# Reading an antibody interface with a Cellulomonas DUF86 protein

The target is a DUF86 domain-containing protein from Cellulomonas.

Target sequence: MSTPAERATRALADVARLLDVADRIVARGYDEFVGDDEIAYLATKALLIDLQTACGAFDEEFRAARPRVPWRELKRIRDRLAHHDVSIDKDLLWNVLVRELPVLRADLLAPDR

Starting antibody Fv, heavy and light chains, each numbered sequentially: VH: QVQLVQSGAEVKKPGSSVKVSCKASGYTDEYAFFSWVRQAPGQGLEWMGRIRLAYGSTNYAQKFQGRVTITADKSTSTAYMELSSLRSEDTAVYYCARSEYDFRDLSLNEYWGQGTTVTVSS VL: QSVLTQPPSASGTPGQRVTISCSGSSSDLGGYLINWYQQLPGTAPKLLIYDNELRPRGVPDRFSGSKSGTSASLAISGLQSEDEADYYCAAKNLRNSRWVFGGGIKLTVL

Structure prediction before any mutation:
């Protein structure tokens, strides 16, 4: 049975891996993301679902210590993605990738005091 | 609150070009979009295209591809729409709109200019 | 040339609920996001509903939107005389990010 600290360490590793994928999507550029090719759009949707699942390993104390992390916003997007037949605008997802995920990386993966 | 002010009415001859401006004031967010929509007299709305302010990336309706050019100046928060090879059918009110998502509640904020009448006649 | 079809007019009485429809020219709206706009005579359009069902801040909850298969709907409950206007649906193609407007529908409040 893993400890809370061991579960959090594994979750942080999963978050880091997913954020590296997000960086690769961003590096391919805005024009590709909003264009006809669906690969980056579908990958971003799956990434955001997996990211919220990984964050499920963090308890309320852990989350409360990190109030700048967009916990509610990420969950709101994930909940919307889980609702059948609802599509999310590509431009909204792009802004999550470029504005919200860097905050998540800074506050979760920079464990310095 | 964002306010959009468009340039004044224009009268043009067939074959010429028109360039309409749209200046946003009171708020500047580079992640906003400017869209152009026209409405001929007694007719419905027709989407022409948009520009993503942060990147200068444009997307045009197929009908206007090759005749419309949308540009923006980030330093002045001003978008421009230029329509070339004008015909009488291009007589319309031309609207700009500025849109942005607020990520705290996933809301879309959208603001419209007052419209610019362009008349094309010989 | 529109991929969206709207009836040319509709009517209702104060206090009623009215539903305004918008149909895809092709069989399915699944690849689209639908916005709804209100336009009073001589004025710019106003966004009422975005992304099928969401309301911008300041739009009352008596306006609601939905999308199902081949059609989209705007519902206006508690109809008021000020709701007399033209209403447009607009569809954003999710693959290419291009928009198209429907032809508009004139709502008369009797």
């Amino acid at each position: 049975m893993s400890t809370p600290a061991e579960r959090a360490t594994r979750a942080l590793a999963d978050v880091a891996r997913l954020l590296d994928v997000a960086d690769r999507i961003v590096a391919r550029g805005y024009d590709e993301f909003v264009g006809d090719d669906e690969i980056a759009y579908l990958a971003t949707k799956a990434l955001l679902i997996d990211l919220q699942t990984a964050c499920g390993a963090f308890d309320e104390e852990f989350r409360a210590a990190r109030p700048r992390v967009p916990w509610r916003e990420l969950k709101r997007i994930r909940d919307r993605l889980a609702h059948h037949d609802v599509s999310i605008d590509k431009d909204l997802l792009w802004n999550v990738l470029v504005r919200e995920l860097p905050v998540l990386r800074a506050d979760l993966l920079a464990p310095d005091r | 609150q964002v306010q959009l002010v468009q340039s004044g009415a224009e009268v043009k001859k067939p074959g010429s070009s028109v360039k309409v401006s749209c200046k946003a004031s009171g708020y500047t967010d580079e992640y906003a979009f400017f869209s152009w929509v026209r409405q001929a007299p007694g007719q419905g709305l027709e989407w022409m295209g948009r520009i993503r302010l942060a990147y200068g990336s444009t997307n045009y309706a197929q009908k206007f591809q090759g005749r419309v050019t949308i540009t923006a100046d980030k330093s002045t928060s001003t978008a421009y729409m230029e329509l070339s090879s004008l015909r009488s059918e291009d007589t319309a009110v031309y609207y700009c709109a500025r849109s942005e998502y607020d990520f705290r509640d996933l809301s879309l904020n959208e603001y419209w200019g007052q419209g610019t009448t362009v008349t094309v006649s010989s | 040339q529109s991929v969206l079809t709207q009836p040319p007019s509709a009517s209702g009485t104060p206090g009623q609920r009215v539903t305004i429809s918008c149909s895809g020219s092709s069989s399915d709206l699944g690849g689209y996001l639908i916005n709804w706009y209100q336009q009073l005579p001589g004025t710019a359009p106003k966004l009422l509903i975005y992304d099928n069902e969401l309301r911008p801040r300041g739009v009352p909850d008596r306006f609601s939107g939905s999308k199902s298969g081949t059609s989209a709907s705007l519902a206006i409950s508690g109809l008021q005389s000020e709701d007399e206007a033209d209403y447009y649906c607009a569809a954003k193609n999710l693959r290419n990010s291009r928009w198209v407007f429907g032809g508009g529908i004139k709502l008369t409040v009797l």

All structures and binding effects described here are model predictions, not experimental findings.

## The CDR3 loops and the charged contacts

The first design makes the replacement L106I in CDR-H3, where heavy Leu106 rests against target Arg76 and Ile77. The change is predicted to be neutral, so the starting antibody remains the incumbent, the best design so far. Isoleucine keeps those neighbours and adds target Glu73 and Leu92, while heavy Phe103 loses touch with target Leu92. A similar hydrophobic side chain seems simply to redistribute the packing.

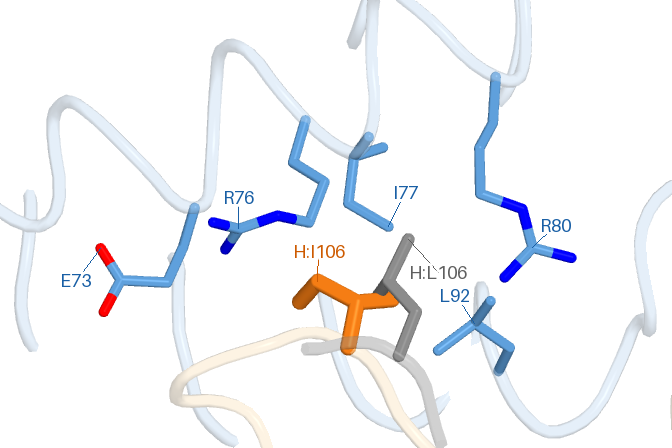
Heavy L106I, with the old side chain gray, the new one orange, and target Glu73, Arg76, Ile77, Arg80 and Leu92 blue. The close-ups each come from a single predicted structure, whose polar contacts are dashed; the discussion ignores those that don't recur across predictions.

In CDR-L3, light S97F replaces a serine that hydrogen-bonds to the backbone of target Val34. This is expected to reduce affinity sharply, and the serine stays. The model cannot place the variant reliably, so its contacts are unknown. Phenylalanine has no hydroxyl for that bond and may be too bulky so near the target backbone.

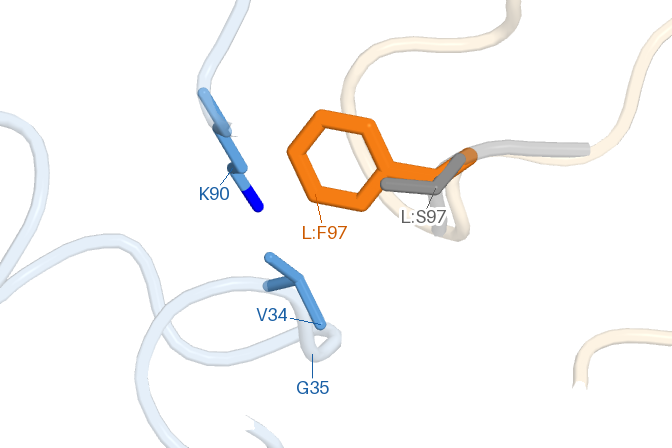
Light S97F, overlaid on the incumbent's pose, beside target Val34, Gly35 and Lys90.

Light K92Y, in the same loop, changes a lysine that forms salt bridges with target Asp89 and Asp91. By the model, this design is far less likely to bind, and it is set aside. No trustworthy binding geometry emerges. These neighbouring carboxylates probably need a positive partner, which tyrosine cannot supply.

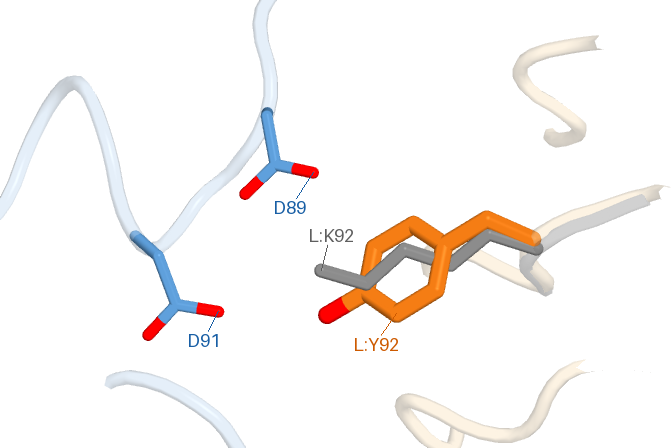
Light K92Y, superimposed on the incumbent's pose, with target Asp89 and Asp91.

The next design pairs heavy R50K with heavy R104I. Heavy Arg50, in CDR-H2, hydrogen-bonds to target Tyr30 and forms a salt bridge with target Asp91, while the backbone of heavy Arg104 bonds to target Arg76. The predicted effect is strongly negative, and neither replacement is kept. The complex is too uncertain to inspect. Lysine preserves charge but may lack arginine's reach and bonding geometry, although the effects of the two changes cannot be separated.

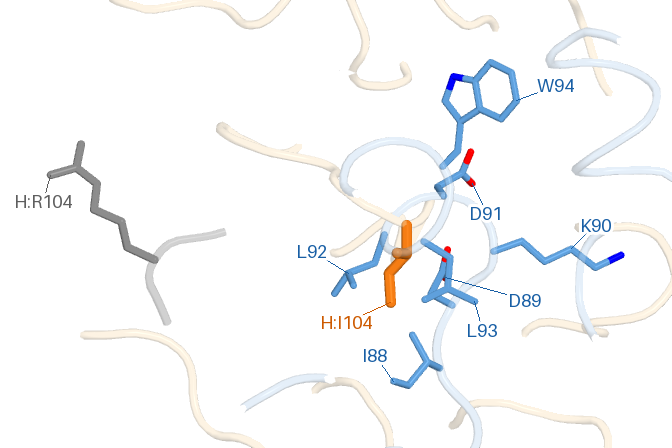
Heavy R104I, laid onto the incumbent's pose, with target residues Ile88 through Trp94.

## Heavy-chain contacts near target Asp91 and Arg76

In CDR-H1, heavy F33I replaces a phenylalanine lying against target Asp91. It is predicted to be beneficial, and this design becomes the incumbent. Isoleucine touches the same aspartate, so the contacts alone do not explain the gain. A smaller side chain may fit more easily beside the salt bridges that converge there.

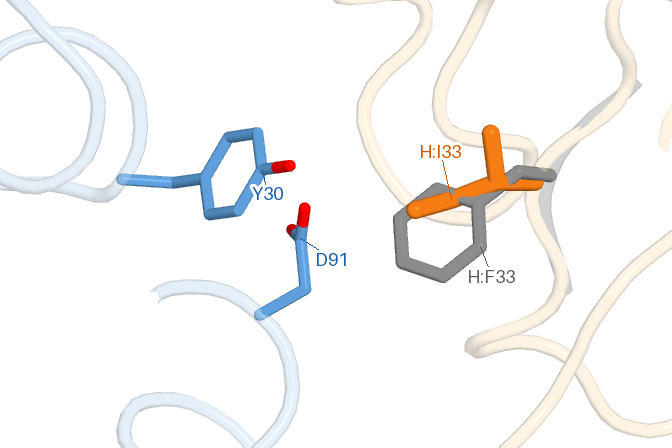
Heavy F33I beside target Tyr30 and Asp91.

Heavy D105E and L106A alter adjacent CDR-H3 positions. Heavy Asp105 only grazes target Arg76, whereas heavy Leu106 now sits against target Arg76, Ile77 and Leu92. The pair is expected to reduce affinity greatly and is dropped. The antibody shifts, leaving the glutamate brushing target Arg72 and the alanine against target Glu73. Backbone hydrogen bonds from heavy Arg104 to target Arg76 and from light Arg95 to target Lys90 disappear. Losing leucine's bulk is a plausible cause, though the glutamate may contribute.

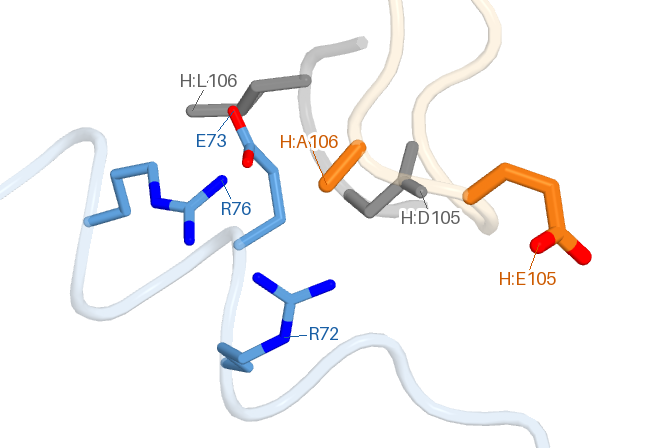
Heavy L106A and D105E near target Arg72, Glu73 and Arg76, with the old binder laid onto the new pose.

Heavy R52W changes a CDR-H2 arginine that lies against target Tyr30, forms a salt bridge with target Asp91 and hydrogen-bonds to target Asn95. The predicted effect is negative, so the incumbent stands. Tryptophan spreads across target Tyr30, Asp91, Trp94 and Asn95 without those polar bonds. Contacts elsewhere are lost too, including heavy Tyr101 against target Asp89, which suggests that the rigid ring unsettles its surroundings.

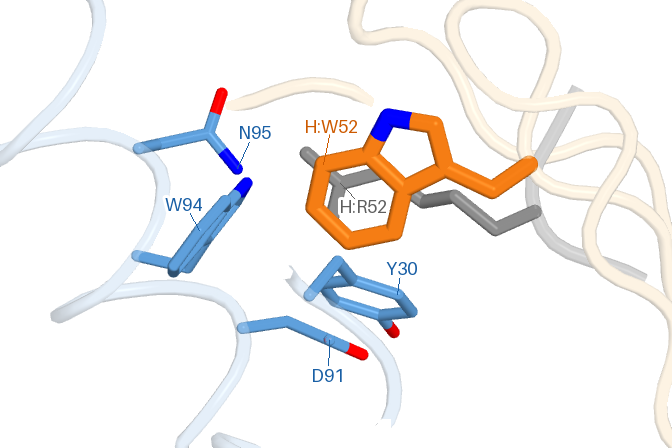
Heavy R52W among target Tyr30, Asp91, Trp94 and Asn95.

Heavy Y101F removes the hydroxyl from a CDR-H3 tyrosine that contacts target Asp89 and Leu92. This is predicted to be deleterious, and tyrosine is retained. Phenylalanine still meets target Leu92 but no longer the aspartate. Heavy Leu106 also loses target Leu92, while heavy Asp105 gains a backbone bond to target Arg76. The hydroxyl, which bonds to target Asp89 in the starting model, probably makes tyrosine the better neighbour for a carboxylate.

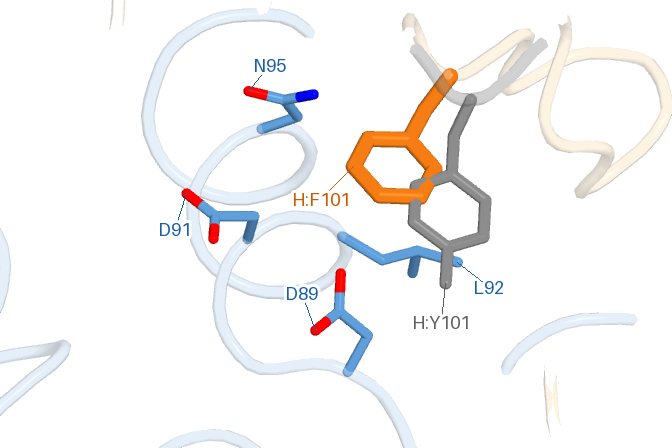
Heavy Y101F with target Asp89, Asp91, Leu92 and Asn95.

## Around the target's Tyr30 and Arg76 helices

Light S97W returns to the CDR-L3 serine, which in this incumbent makes only glancing contact with target Val34 and Lys90. The model finds the design much less likely to bind, and it is not carried forward. As with phenylalanine, there is no dependable structure of the complex. Together, these aromatic replacements suggest that the position has little spare room.

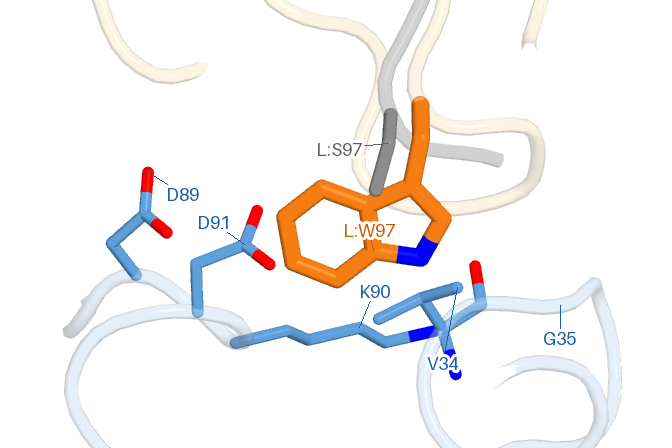
Light S97W, overlaid on the incumbent's pose, near target Val34, Gly35 and Lys90.

Heavy R52S puts a serine in place of the arginine that engages target Tyr30, Asp91 and Asn95. It is expected to enhance affinity and gives a new incumbent. Serine keeps the contact with target Tyr30 but gives up the salt bridge and hydrogen bond. Elsewhere, light Asp51 is no longer close to the like charge of target Asp89. Given the tryptophan result, this site may favor a small residue, and its positive charge may be dispensable because heavy Arg50 and light Lys92 already pair with target Asp91.

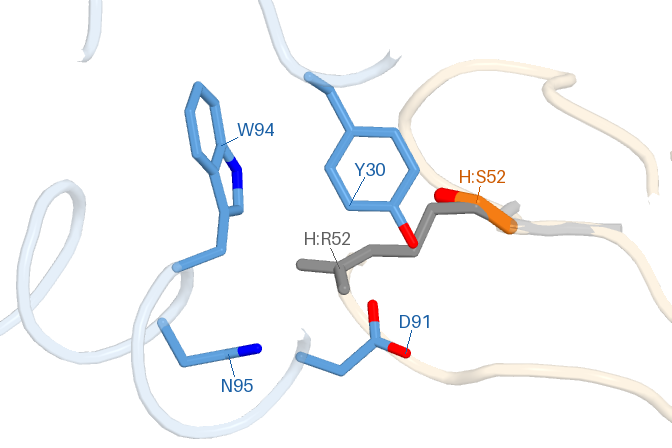
Heavy R52S with target Tyr30, Asp91, Trp94 and Asn95.

Heavy R104E reverses the charge of a CDR-H3 residue whose backbone hydrogen-bonds to target Arg76. Predicted affinity is essentially unchanged, and the incumbent keeps its arginine. Glutamate makes the same bond, which plausibly explains the tolerance: a main-chain contact need not depend on side-chain charge.

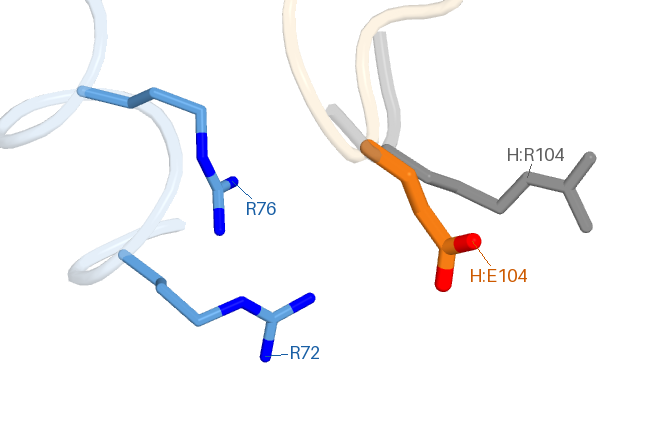
Heavy R104E beside target Arg72 and Arg76.

In CDR-H2, heavy Y55L replaces a tyrosine that nestles against target Tyr30 and Trp94 and hydrogen-bonds to the latter. The model makes this design less likely to bind, so it is set aside. Leucine reaches target Tyr30 but loses the tryptophan, and heavy Ser52 slips away from target Tyr30. Light Asp51 gains a salt bridge to target Arg80 but again approaches target Asp89. This aromatic patch appears to suit a longer side chain with a polar tip.

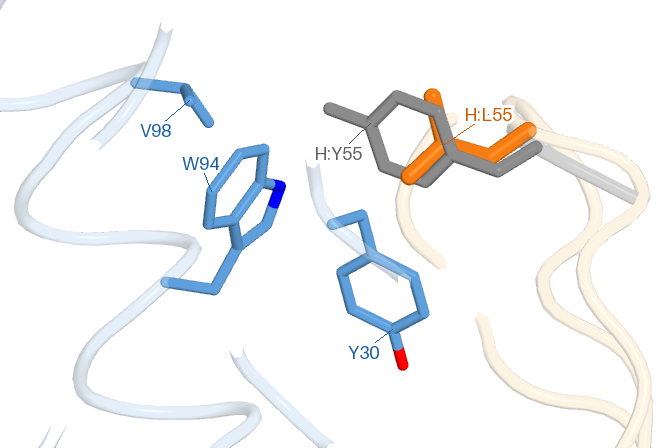
Heavy Y55L with target Tyr30, Trp94 and Val98.

## CDR-H3 and the target loop around Ser87

Heavy L106Y and light L33W enlarge two leucines. Heavy Leu106 contacts target Arg76, Ile77 and Arg80, with a backbone bond to the last, while light Leu33 in CDR-L1 touches target Ser87 and Asp89. The combination is predicted to be strongly deleterious, and both leucines stay. The tyrosine adds target Leu92 and hydrogen-bonds to target Arg80. The tryptophan trades target Asp89 for Val86 and bonds to the backbone of target Ser87. Meanwhile, heavy Phe103 leaves target Asn95 for Pro70, Glu73 and Ile77, and heavy Arg104 loses its backbone bond. Added bulk may displace CDR-H3, but neither replacement can be singled out.

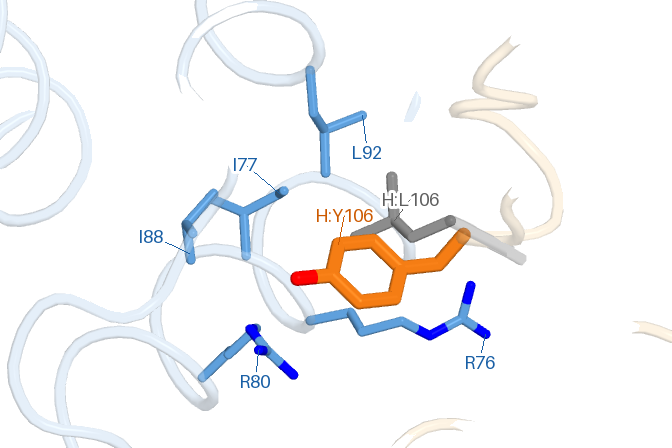
Heavy L106Y among target Arg76, Ile77, Arg80, Ile88 and Leu92.

Another design combines heavy F103L with light L94N. Heavy Phe103 lies across target Leu92, Asn95, Val96 and Glu100, and light Leu94 bonds through its backbone to target Lys90. The predicted effect is positive, and both replacements enter the incumbent. The new leucine exchanges target Leu92 for Arg99. The asparagine keeps the backbone bond, rests against target Lys90 and hydrogen-bonds to the main chain of target Ile88 and Lys90. Heavy Tyr101 and light Gly30 gain backbone bonds to target Arg99 and Ser87, respectively, while light Arg95 loses its bond to target Lys90. An amide seems well suited to this stretch of backbone, although either change could be behind the gain.

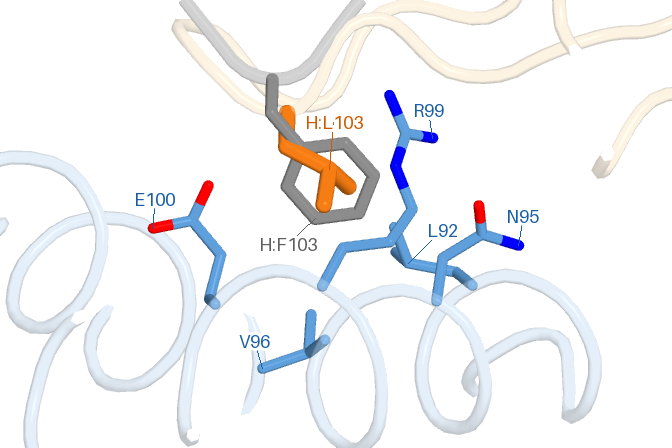
Heavy F103L with target Leu92, Asn95, Val96, Arg99 and Glu100.

Heavy Y55M and Y101F replace two tyrosines at once. Heavy Tyr55 touches target Tyr30 and Trp94, hydrogen-bonding to the tryptophan. Heavy Tyr101 now contacts target Asp89, Asp91 and Leu92, with hydrogen bonds to target Asp89 and, through its backbone, Arg99. The design is expected to reduce affinity substantially and is not adopted. Both new side chains preserve the packing, but those hydrogen bonds vanish, as does the one between light Gly30 and target Ser87. Packing alone seems insufficient, in line with the earlier single replacements at these positions.

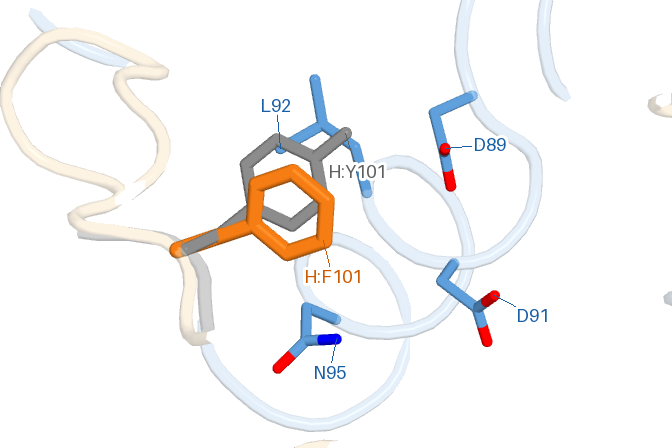
Heavy Y101F beside target Asp89, Asp91, Leu92 and Asn95.

Heavy L106M puts a flexible methionine where leucine meets target Arg76, Ile77 and Arg80. It is predicted to be neutral, leaving the incumbent in place. Methionine reaches target Glu73, Arg76, Ile77, Leu92 and Val96, and its backbone bonds to target Arg80, while light Arg95 stops packing against target Glu38. As with isoleucine, broader contact brings no predicted advantage, perhaps because leucine already covers the surface that matters.

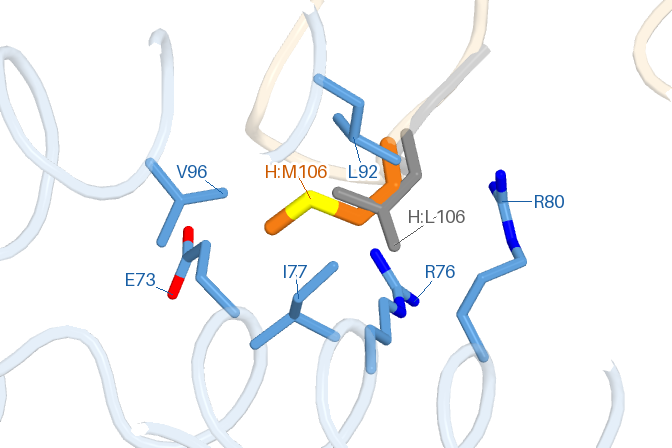
Heavy L106M among target Glu73, Arg76, Ile77, Arg80, Leu92 and Val96.

## The interface as a whole

The best design carries heavy F33I, R52S and F103L together with light L94N. By the model, it is far more likely to bind than the starting antibody, and its interface is predicted with confidence.

Its sequence: VH: QVQLVQSGAEVKKPGSSVKVSCKASGYTDEYAIFSWVRQAPGQGLEWMGRISLAYGSTNYAQKFQGRVTITADKSTSTAYMELSSLRSEDTAVYYCARSEYDLRDLSLNEYWGQGTTVTVSS VL: QSVLTQPPSASGTPGQRVTISCSGSSSDLGGYLINWYQQLPGTAPKLLIYDNELRPRGVPDRFSGSKSGTSASLAISGLQSEDEADYYCAAKNNRNSRWVFGGGIKLTVL

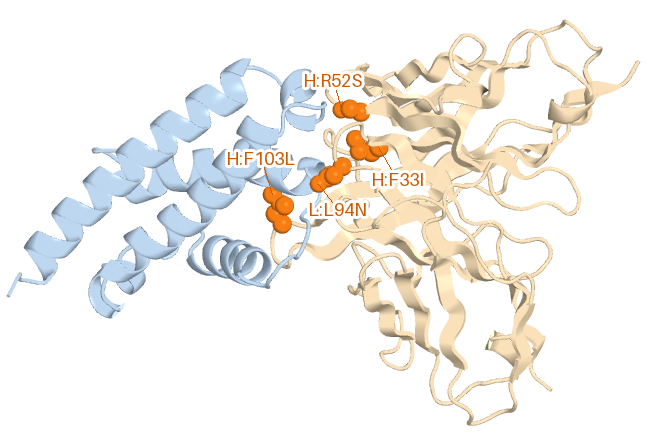
The whole final complex, with the target pale blue, the binder pale orange and side chains that differ from the start as orange spheres.

The predictions favor positive partners for target Asp89 and Asp91, supplied by light Lys92 and heavy Arg50, though the evidence is more direct for the lysine. They also favor tyrosines at heavy 55 and 101, which combine packing with hydrogen bonds to target Trp94 and Asp89, respectively.

Around that core, the model prefers modest side chains: isoleucine at heavy 33 and serine at heavy 52 and light 97. Leucine at heavy 103 and asparagine at light 94 are favored as a pair. Heavy 106 accepts leucine, isoleucine or methionine against target Arg76 and Ile77, and heavy 104 tolerates either charge.

The predictions argue against large aromatics at light 97 or heavy 52, losing the lysine at light 92, and swapping the contact tyrosines for nonpolar residues. Alanine or tyrosine at heavy 106 and tryptophan at light 33 also look risky, although each appears only alongside another replacement.